# Substitutions in a helical minibinder against a DUF2493 domain-containing protein

The surface covered by the binder lies on a bacterial DUF2493 domain-containing protein and takes in the end of a helix, the loop that follows it and neighbouring β-strands. It consists of a hydrophobic patch bordered by basic side chains, amides and exposed backbone. The 77-residue binder meets it with helices 2 and 3.

Target sequence: MIRCIIAGGRHFDDYTLMKRKLDAIFANQERVEIVSGAAPGADALGERYAQERGWPVKRFPADWDLGKRAGPLRNAQMVAYATHLVAFPGGRGTADCIRQATDAGLTVRVIRGL

Starting binder sequence: SLAEKFYAVFDKLFKLQDDAGKDELEFLIQSFKVALKKGDKAALDKAYEDIMKAVKDISGEEAERLKKELKELAKSQ

Computed backbone of the complex, before any changes:
């Protein structure tokens, strides 16, 4: 089963784009586990996408008590668990997740905004 | 190599897809490449089966030849 991280910016709000891309990408998958960093924005929309389909969600919230390393450490946890990453437009946190997933040999797809 | 033969057929099938099919196939071909590099047979078999599902409904003489060629290449694995 695909375990796919949905990543992107904390202010990403284009669910129409996300749904269109993920519907195409997963067109022939009966079930996908969505891996979420539990942040607002793309993470929350990815969880919504899974919930609307009855697909499982695995959440990895950051421990912000760890300071500046909280995001990267949470991303490492997701990457160790997941098999795939689909990234929507985002900032430095999204770029870090893409880099870690690529270095770990996950299947990575980066979506550009329209 | 056998991998290069797969990729040549995948590229031809990709060109026959509409935009939505290209989105799907790009993702699946990448999964196939990743699985092959890792030597992960279960993931490779899944990626192959998903690709065959994704291209199943492409009609035409060229598409049928390409699907048959994929099946022949898969027998070599």
């Amino acid at each position: 089963m695909i375990r796919c991280i949905i990543a992107g910016g904390r202010h990403f709000d284009d669910y129409t784009l996300m749904k269109r891309k993920l519907d195409a990408i997963f067109a022939n998958q009966e079930r996908v586990e969505i891996v979420s960093g539990a942040a607002p924005g793309a993470d929350a929309l990815g969880e919504r996408y899974a919930q609307e389909r009855g697909w499982p969600v695995k959440r990895f919230p950051a421990d912000w008590d760890l300071g500046k390393r909280a995001g990267p450490l949470r991303n490492a946890q997701m990457v160790a668990y997941a098999t795939h990453l689909v990234a929507f437009p985002g900032g430095r946190g999204t770029a870090d997740c893409i880099r870690q997933a690529t270095d770990a040999g996950l299947t990575v797809r980066v979506i550009r905004g329209l | 190599s056998l991998a290069e033969k797969f990729y040549a057929v995948f590229d031809k099938l990709f060109k026959l897809q509409d935009d939505a099919g290209k989105d799907e196939l790009e993702f699946l071909i990448q999964s196939f490449k990743v699985a092959l590099k890792k030597g992960d047979k279960a993931a490779l078999d899944k990626a192959y089966e998903d690709i065959m599902k994704a291209v199943k409904d492409i009609s035409g003489e060229e598409a049928e030849r390409l699907k048959k060629e994929l099946k022949e290449l898969a027998k070599s694995q």

All structures and binding effects described here are computed, and however plausible, none has been measured. Each design is made from, and compared with, the best design so far, called the parent. Residues belong to the binder unless marked as the target's.

## Design 1: Q30->E and A54->T

Q30, in helix 2, packs against target T107 and hydrogen-bonds to the backbone of target V108, while A54, in helix 3, grazes target N28. Predicted affinity after Q30->E and A54->T is greatly reduced, and the starting design remains the parent.

The variant cannot be placed on the target with confidence. Glutamate lacks the amide's hydrogen-bond donor and β-branched threonine is less suited to a helix than alanine, but the two effects cannot be separated.

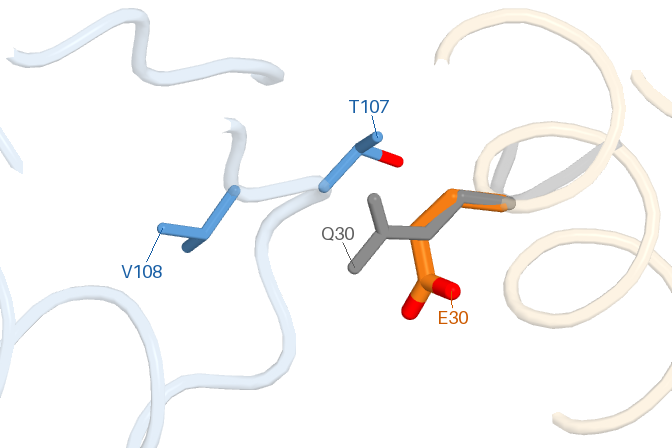
Q30->E beside target T107 and V108, with the old side chain in gray, the new one in orange and target residues in blue. Each close-up shows one of several predicted models, with close polar atoms joined by dashes; the text counts only contacts that most of the models share.

## Design 2: L28->Q

L28, in helix 2, makes only glancing contact with target Q29. According to the prediction, L28->Q makes the binder better at holding the target, and this design becomes the parent.

Q28 lightly touches target I25 and Q29, and S31 gains a hydrogen bond to target T107. A flexible, polar side chain may suit this partly exposed position and let the helix settle more favorably, although its own contacts are too slight to explain the gain.

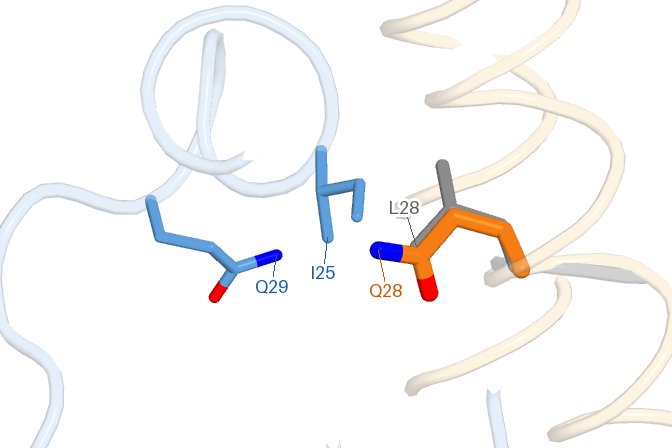
L28->Q with target I25 and Q29.

## Design 3: K38->E and K46->H

K38 lies against target G105 and hydrogen-bonds to its backbone, and K46, in helix 3, hydrogen-bonds to target Q29. With K38->E and K46->H together, modelled binding worsens sharply, so the parent is kept.

No reliable pose emerges. Glutamate cannot donate a hydrogen bond to a backbone carbonyl, and histidine has less reach than lysine. Either substitution could be responsible.

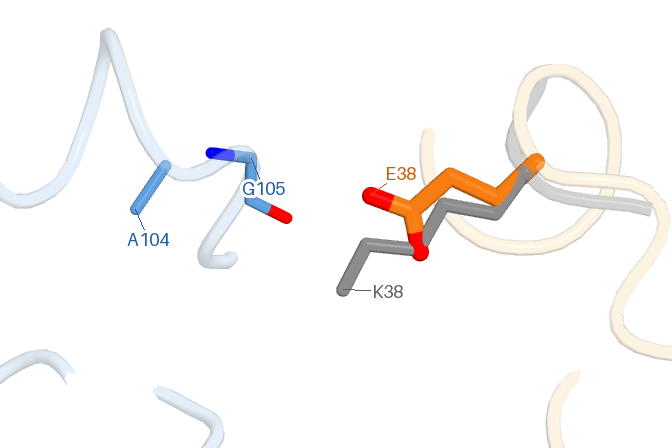
K38->E near target A104 and G105, with the variant laid onto the parent's pose.

## Design 4: D50->G

D50, in helix 3, hydrogen-bonds to target Q29. If D50->G were made, binding would probably be severely compromised, and the substitution is not carried forward.

The model finds no dependable binding arrangement. Glycine removes the carboxylate that pairs with the target's amide and may also loosen helix 3.

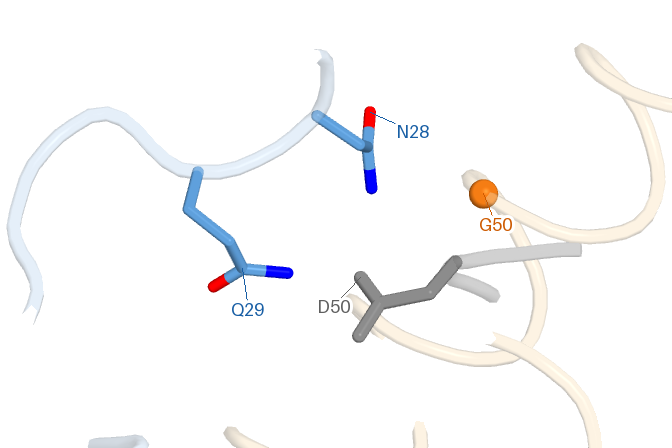
D50->G with target N28 and Q29.

## Design 5: A20->Q

A20, in helix 2, just brushes target A24. A20->Q is expected to lower affinity substantially, and the parent stands.

Q20 touches target A24 just as lightly, while E24 loses its packing against target I25. The longer side chain may shift this end of the helix without earning a useful contact of its own.

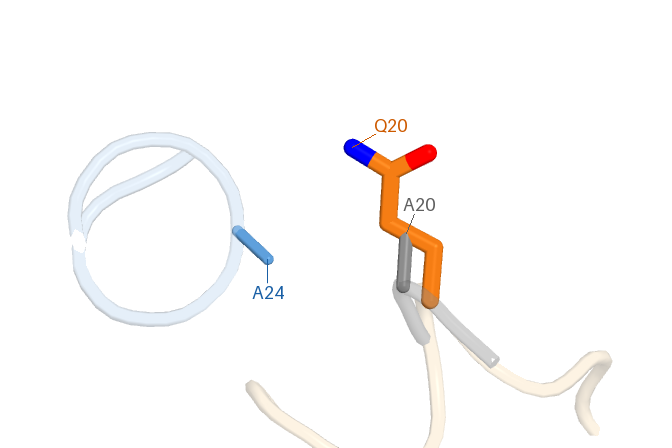
A20->Q opposite target A24.

## Design 6: E26->I

E26, in helix 2, lies against target R109. Computed affinity after E26->I is reduced, and the parent is retained.

I26 hardly reaches the arginine. E24 also loses its packing on target I25, and F27 and Q30 lose theirs on target T107. These losses suggest that a bulky, β-branched residue here disturbs the seating of the whole helix.

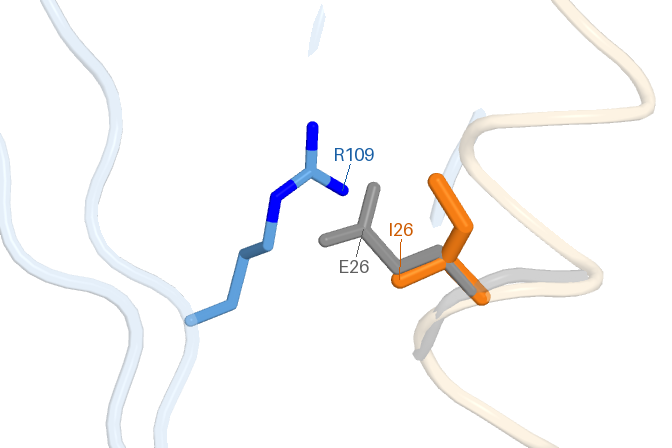
E26->I beside target R109.

## Design 7: S31->Y and K38->V

S31 hydrogen-bonds to target H84 and T107, and K38 packs on target G105 and bonds to its backbone. The prediction is that S31->Y with K38->V leaves the binder far worse at holding the target, so neither is adopted.

The bound position is uncertain. Tyrosine may be too large for the space that serine occupies, and valine can supply neither the reach nor the donor of lysine. The share of each is unknown.

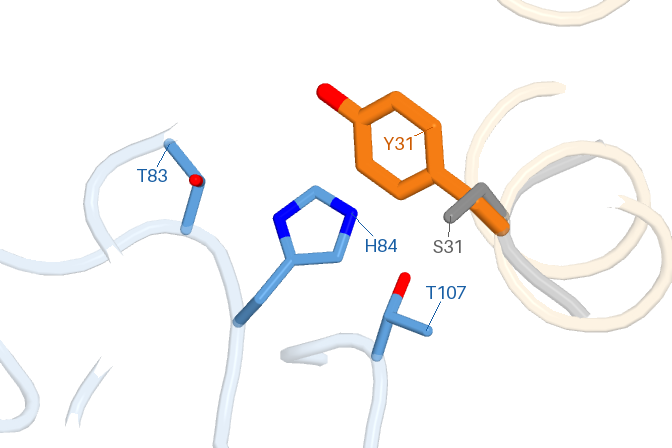
S31->Y near target T83, H84 and T107, with the variant laid onto the parent's pose.

## Design 8: K53->R

K53, in helix 3, rests against target N28. For K53->R, predicted binding worsens markedly, and lysine stays.

R53 rests against the same asparagine and carries the same charge. The contacts do not explain the loss.

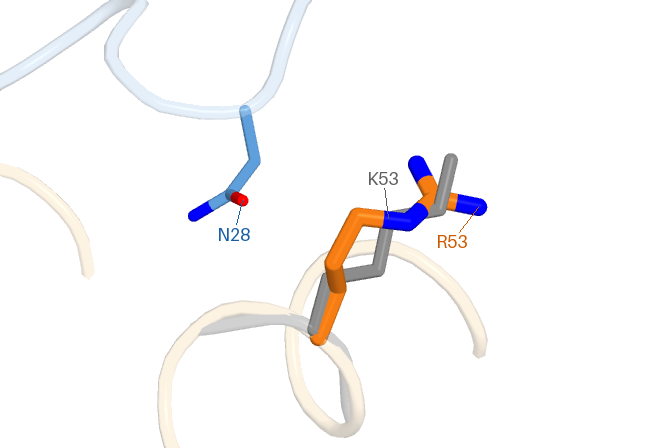
K53->R against target N28.

## Design 9: F27->L

F27, in helix 2, sits in the hydrophobic patch, packing against target I25, F26, H84, V86, T107 and R109. Were F27->L made, binding would probably be badly impaired, so the parent is unchanged.

The leucine variant yields no trustworthy pose. Although still hydrophobic, leucine is smaller and lacks a flat ring, and it likely cannot span the patch from the target's helix to its strands.

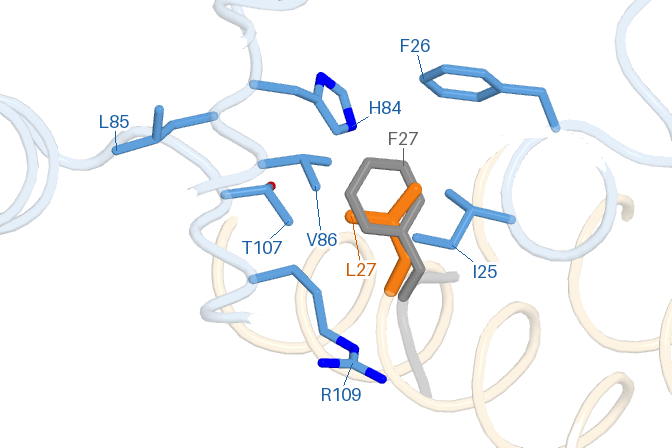
F27->L among target I25, F26, H84, L85, V86, T107 and R109.

## Design 10: E24->R and Q30->I

E24, in helix 2, packs on target I25 and hydrogen-bonds to target N28, while Q30 contacts target T107 and the backbone of target V108. Together, E24->R and Q30->I are expected to lower affinity greatly, and both are discarded.

The complex is not modelled with confidence. Arginine replaces an acceptor with a larger, positively charged donor, and isoleucine leaves position 30 without a polar group. Either or both may matter.

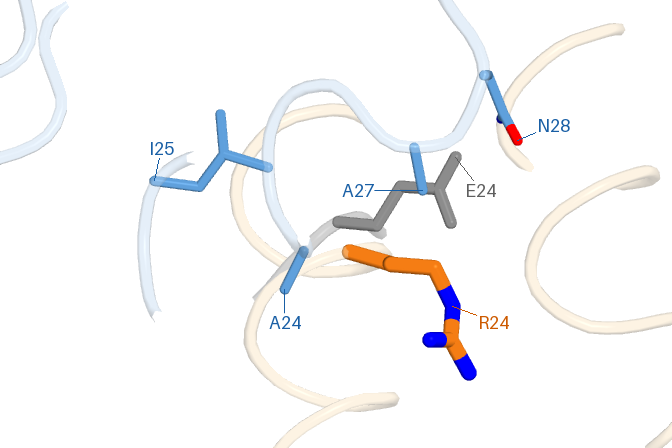
E24->R with target A24, I25, A27 and N28.

## Design 11: V34->S

V34, in helix 2, lightly touches target G105, L106 and T107. Predicted affinity after V34->S is much reduced, and valine is kept.

S34 forms a hydrogen bond to the backbone of target G105, but Q30 no longer packs on target T107. An exposed hydrogen bond competes with water and may be poor compensation for valine's nonpolar cover.

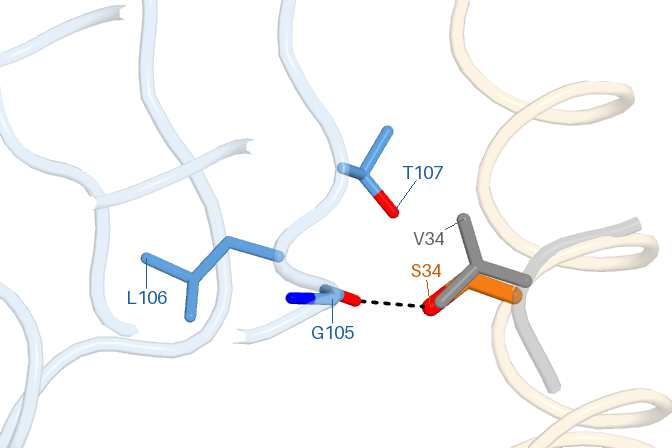
V34->S beside target G105, L106 and T107.

## Design 12: E24->D

E24 lies along target I25 and reaches target N28 with a hydrogen bond. According to the model, E24->D makes the binder much worse at holding the target, and the parent carries on.

No convincing pose is obtained. Because the charge is conserved, length is a likely cause: aspartate, one methylene shorter, may be unable to cover the isoleucine and reach the asparagine at once.

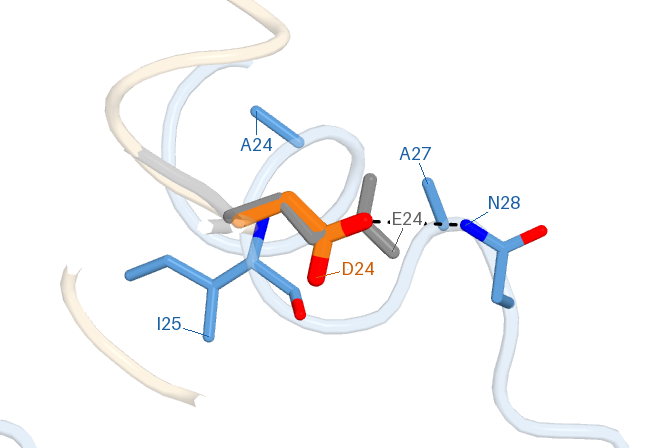
E24->D with target A24, I25, A27 and N28.

## Design 13: S31->A

The hydroxyl of S31 hydrogen-bonds to target H84 and T107. With S31->A, computed binding weakens considerably, so serine remains.

A31 packs against target T107 but cannot make the hydrogen bonds. Since alanine should fit easily and favors a helix, the loss probably reflects the missing hydroxyl.

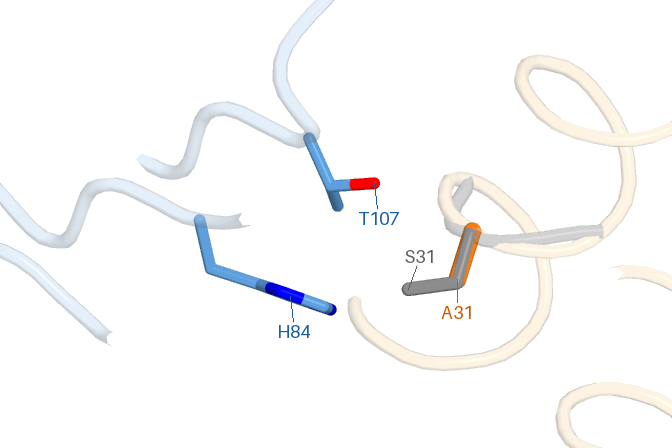
S31->A with target H84 and T107.

## Design 14: Q28->I

Q28, introduced in design 2, skims target I25 and Q29. If Q28->I were made, binding would probably suffer heavily, and glutamine is retained.

I28 has no persistent contact with the target. Both leucine and isoleucine fare worse than glutamine here, which suggests a preference for a polar, unbranched side chain, though such light contacts do not account for the size of the effect.

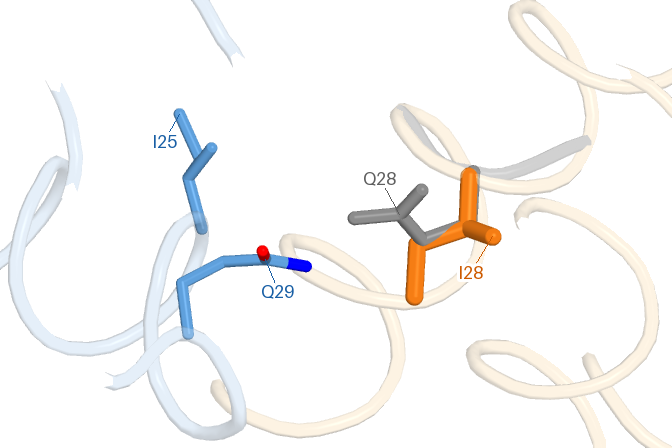
Q28->I near target I25 and Q29.

## Design 15: E26->W and Q30->M

E26 packs on target R109, and Q30, one helical turn away, packs on target T107 and bonds to the backbone of target V108. The combination of E26->W and Q30->M is expected to lower affinity sharply and is not kept.

The variant has no well-defined place on the target. Tryptophan may crowd the arginine, and methionine gives up the amide's hydrogen bonding, but neither is tested alone.

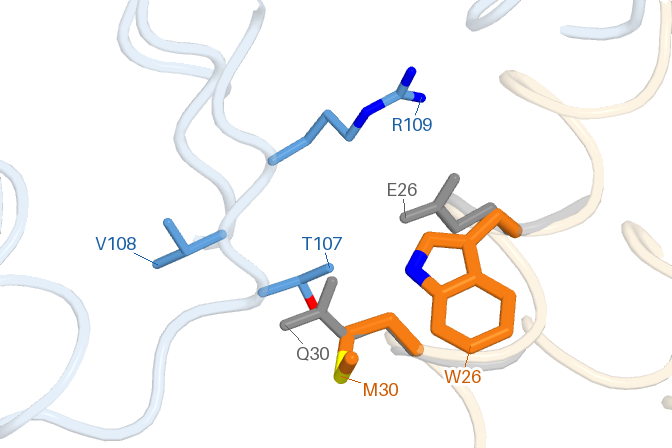
Q30->M and E26->W near target T107, V108 and R109, with the variant laid onto the parent's pose.

## Design 16: D23->V

D23, in helix 2, forms salt bridges with target K21 and R109, and a backbone hydrogen bond also links it to that arginine. Modelled affinity after D23->V is far lower, and the parent stays in place.

The resulting pose is unreliable. Valine probably leaves this basic part of the target without a nearby countercharge.

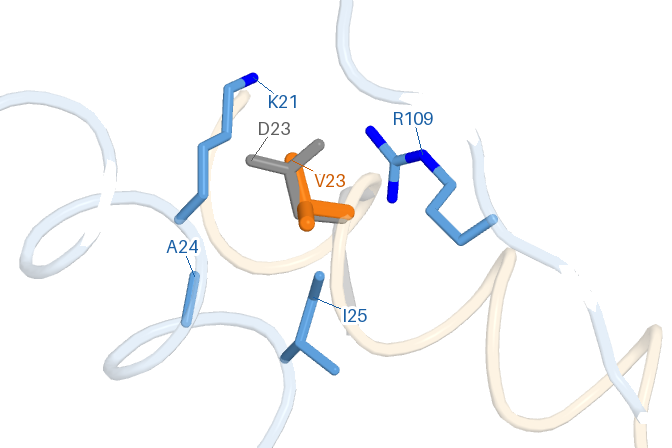
D23->V near target K21, A24, I25 and R109, with the variant laid onto the parent's pose.

## Design 17: V34->K and D50->S

V34 grazes target G105, L106 and T107, and D50 hydrogen-bonds to target Q29. According to the prediction, V34->K with D50->S makes the binder far worse at holding the target, so neither is taken forward.

No binding mode can be assigned with confidence. Both positions also fare poorly when changed alone, in designs 4 and 11, so the loss of either the compact nonpolar group or the carboxylate could contribute.

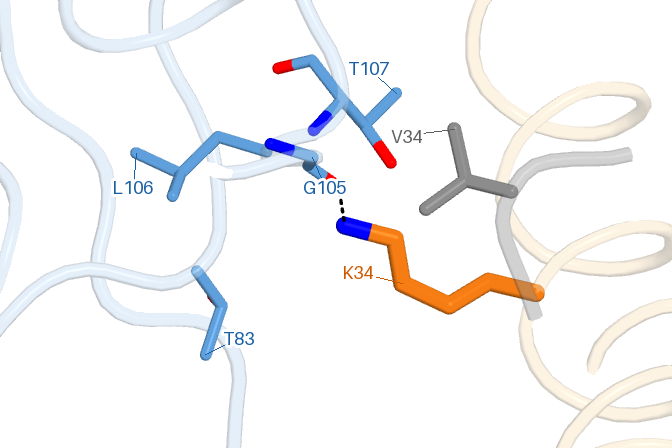
V34->K with target T83, G105, L106 and T107.

## Design 18: E26->G and Q30->D

E26 lies against target R109, while Q30 rests on target T107 and hydrogen-bonds to the backbone of target V108. With E26->G and Q30->D, predicted binding improves, and both substitutions are carried forward.

G26 makes a backbone hydrogen bond with target R109, and D30 forms a salt bridge with it. D23 gives up its links to that arginine, and F27 no longer packs on target T107. Removing the side chain at position 26 may open room for the arginine to reach the short aspartate, but the gain can be credited only to the pair.

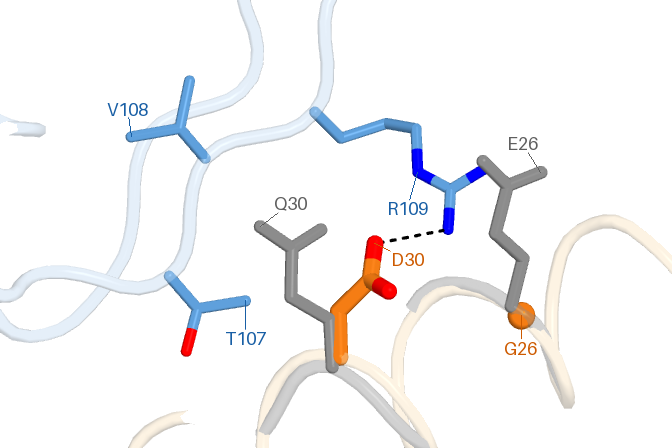
Q30->D and E26->G with target T107, V108 and R109.

## The resulting binder

Design 18 is the best overall. It carries E26->G, L28->Q and Q30->D, has a confidently modelled interface and is predicted to bind far better than the starting design.

Final binder sequence: SLAEKFYAVFDKLFKLQDDAGKDELGFQIDSFKVALKKGDKAALDKAYEDIMKAVKDISGEEAERLKKELKELAKSQ

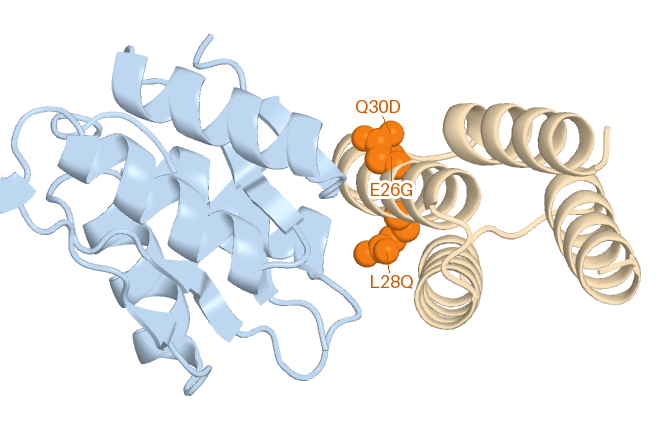
The whole final complex, with the target in pale blue, the binder in pale orange and the side chains that differ from the start as orange spheres.

## What the target favors

The predictions favor an aromatic anchor, F27, on the patch formed by target I25, F26, H84, V86 and R109, surrounded by polar side chains of the proper length. These are D23 for target K21, a full-length glutamate at position 24 for target I25 and N28, and a small hydroxyl at position 31 for target H84. Target R109 is best served by G26 and D30 in combination.

At the margins, the models favor a compact nonpolar V34 over target L106 and T107, a small A20 and a polar Q28. Helix 3 holds the target's loop, with K46 and D50 bonding to target Q29 and K53 lying on target N28, although K46 is never varied alone.

The predictions argue against added bulk at positions 20 and 26, branched hydrophobic residues at position 28, and removal of the polar groups at positions 23, 31 and 50. Even conservative exchanges such as F27->L, E24->D and K53->R are strongly disfavored, which suggests that this surface depends on side-chain shape and reach as well as on chemical class.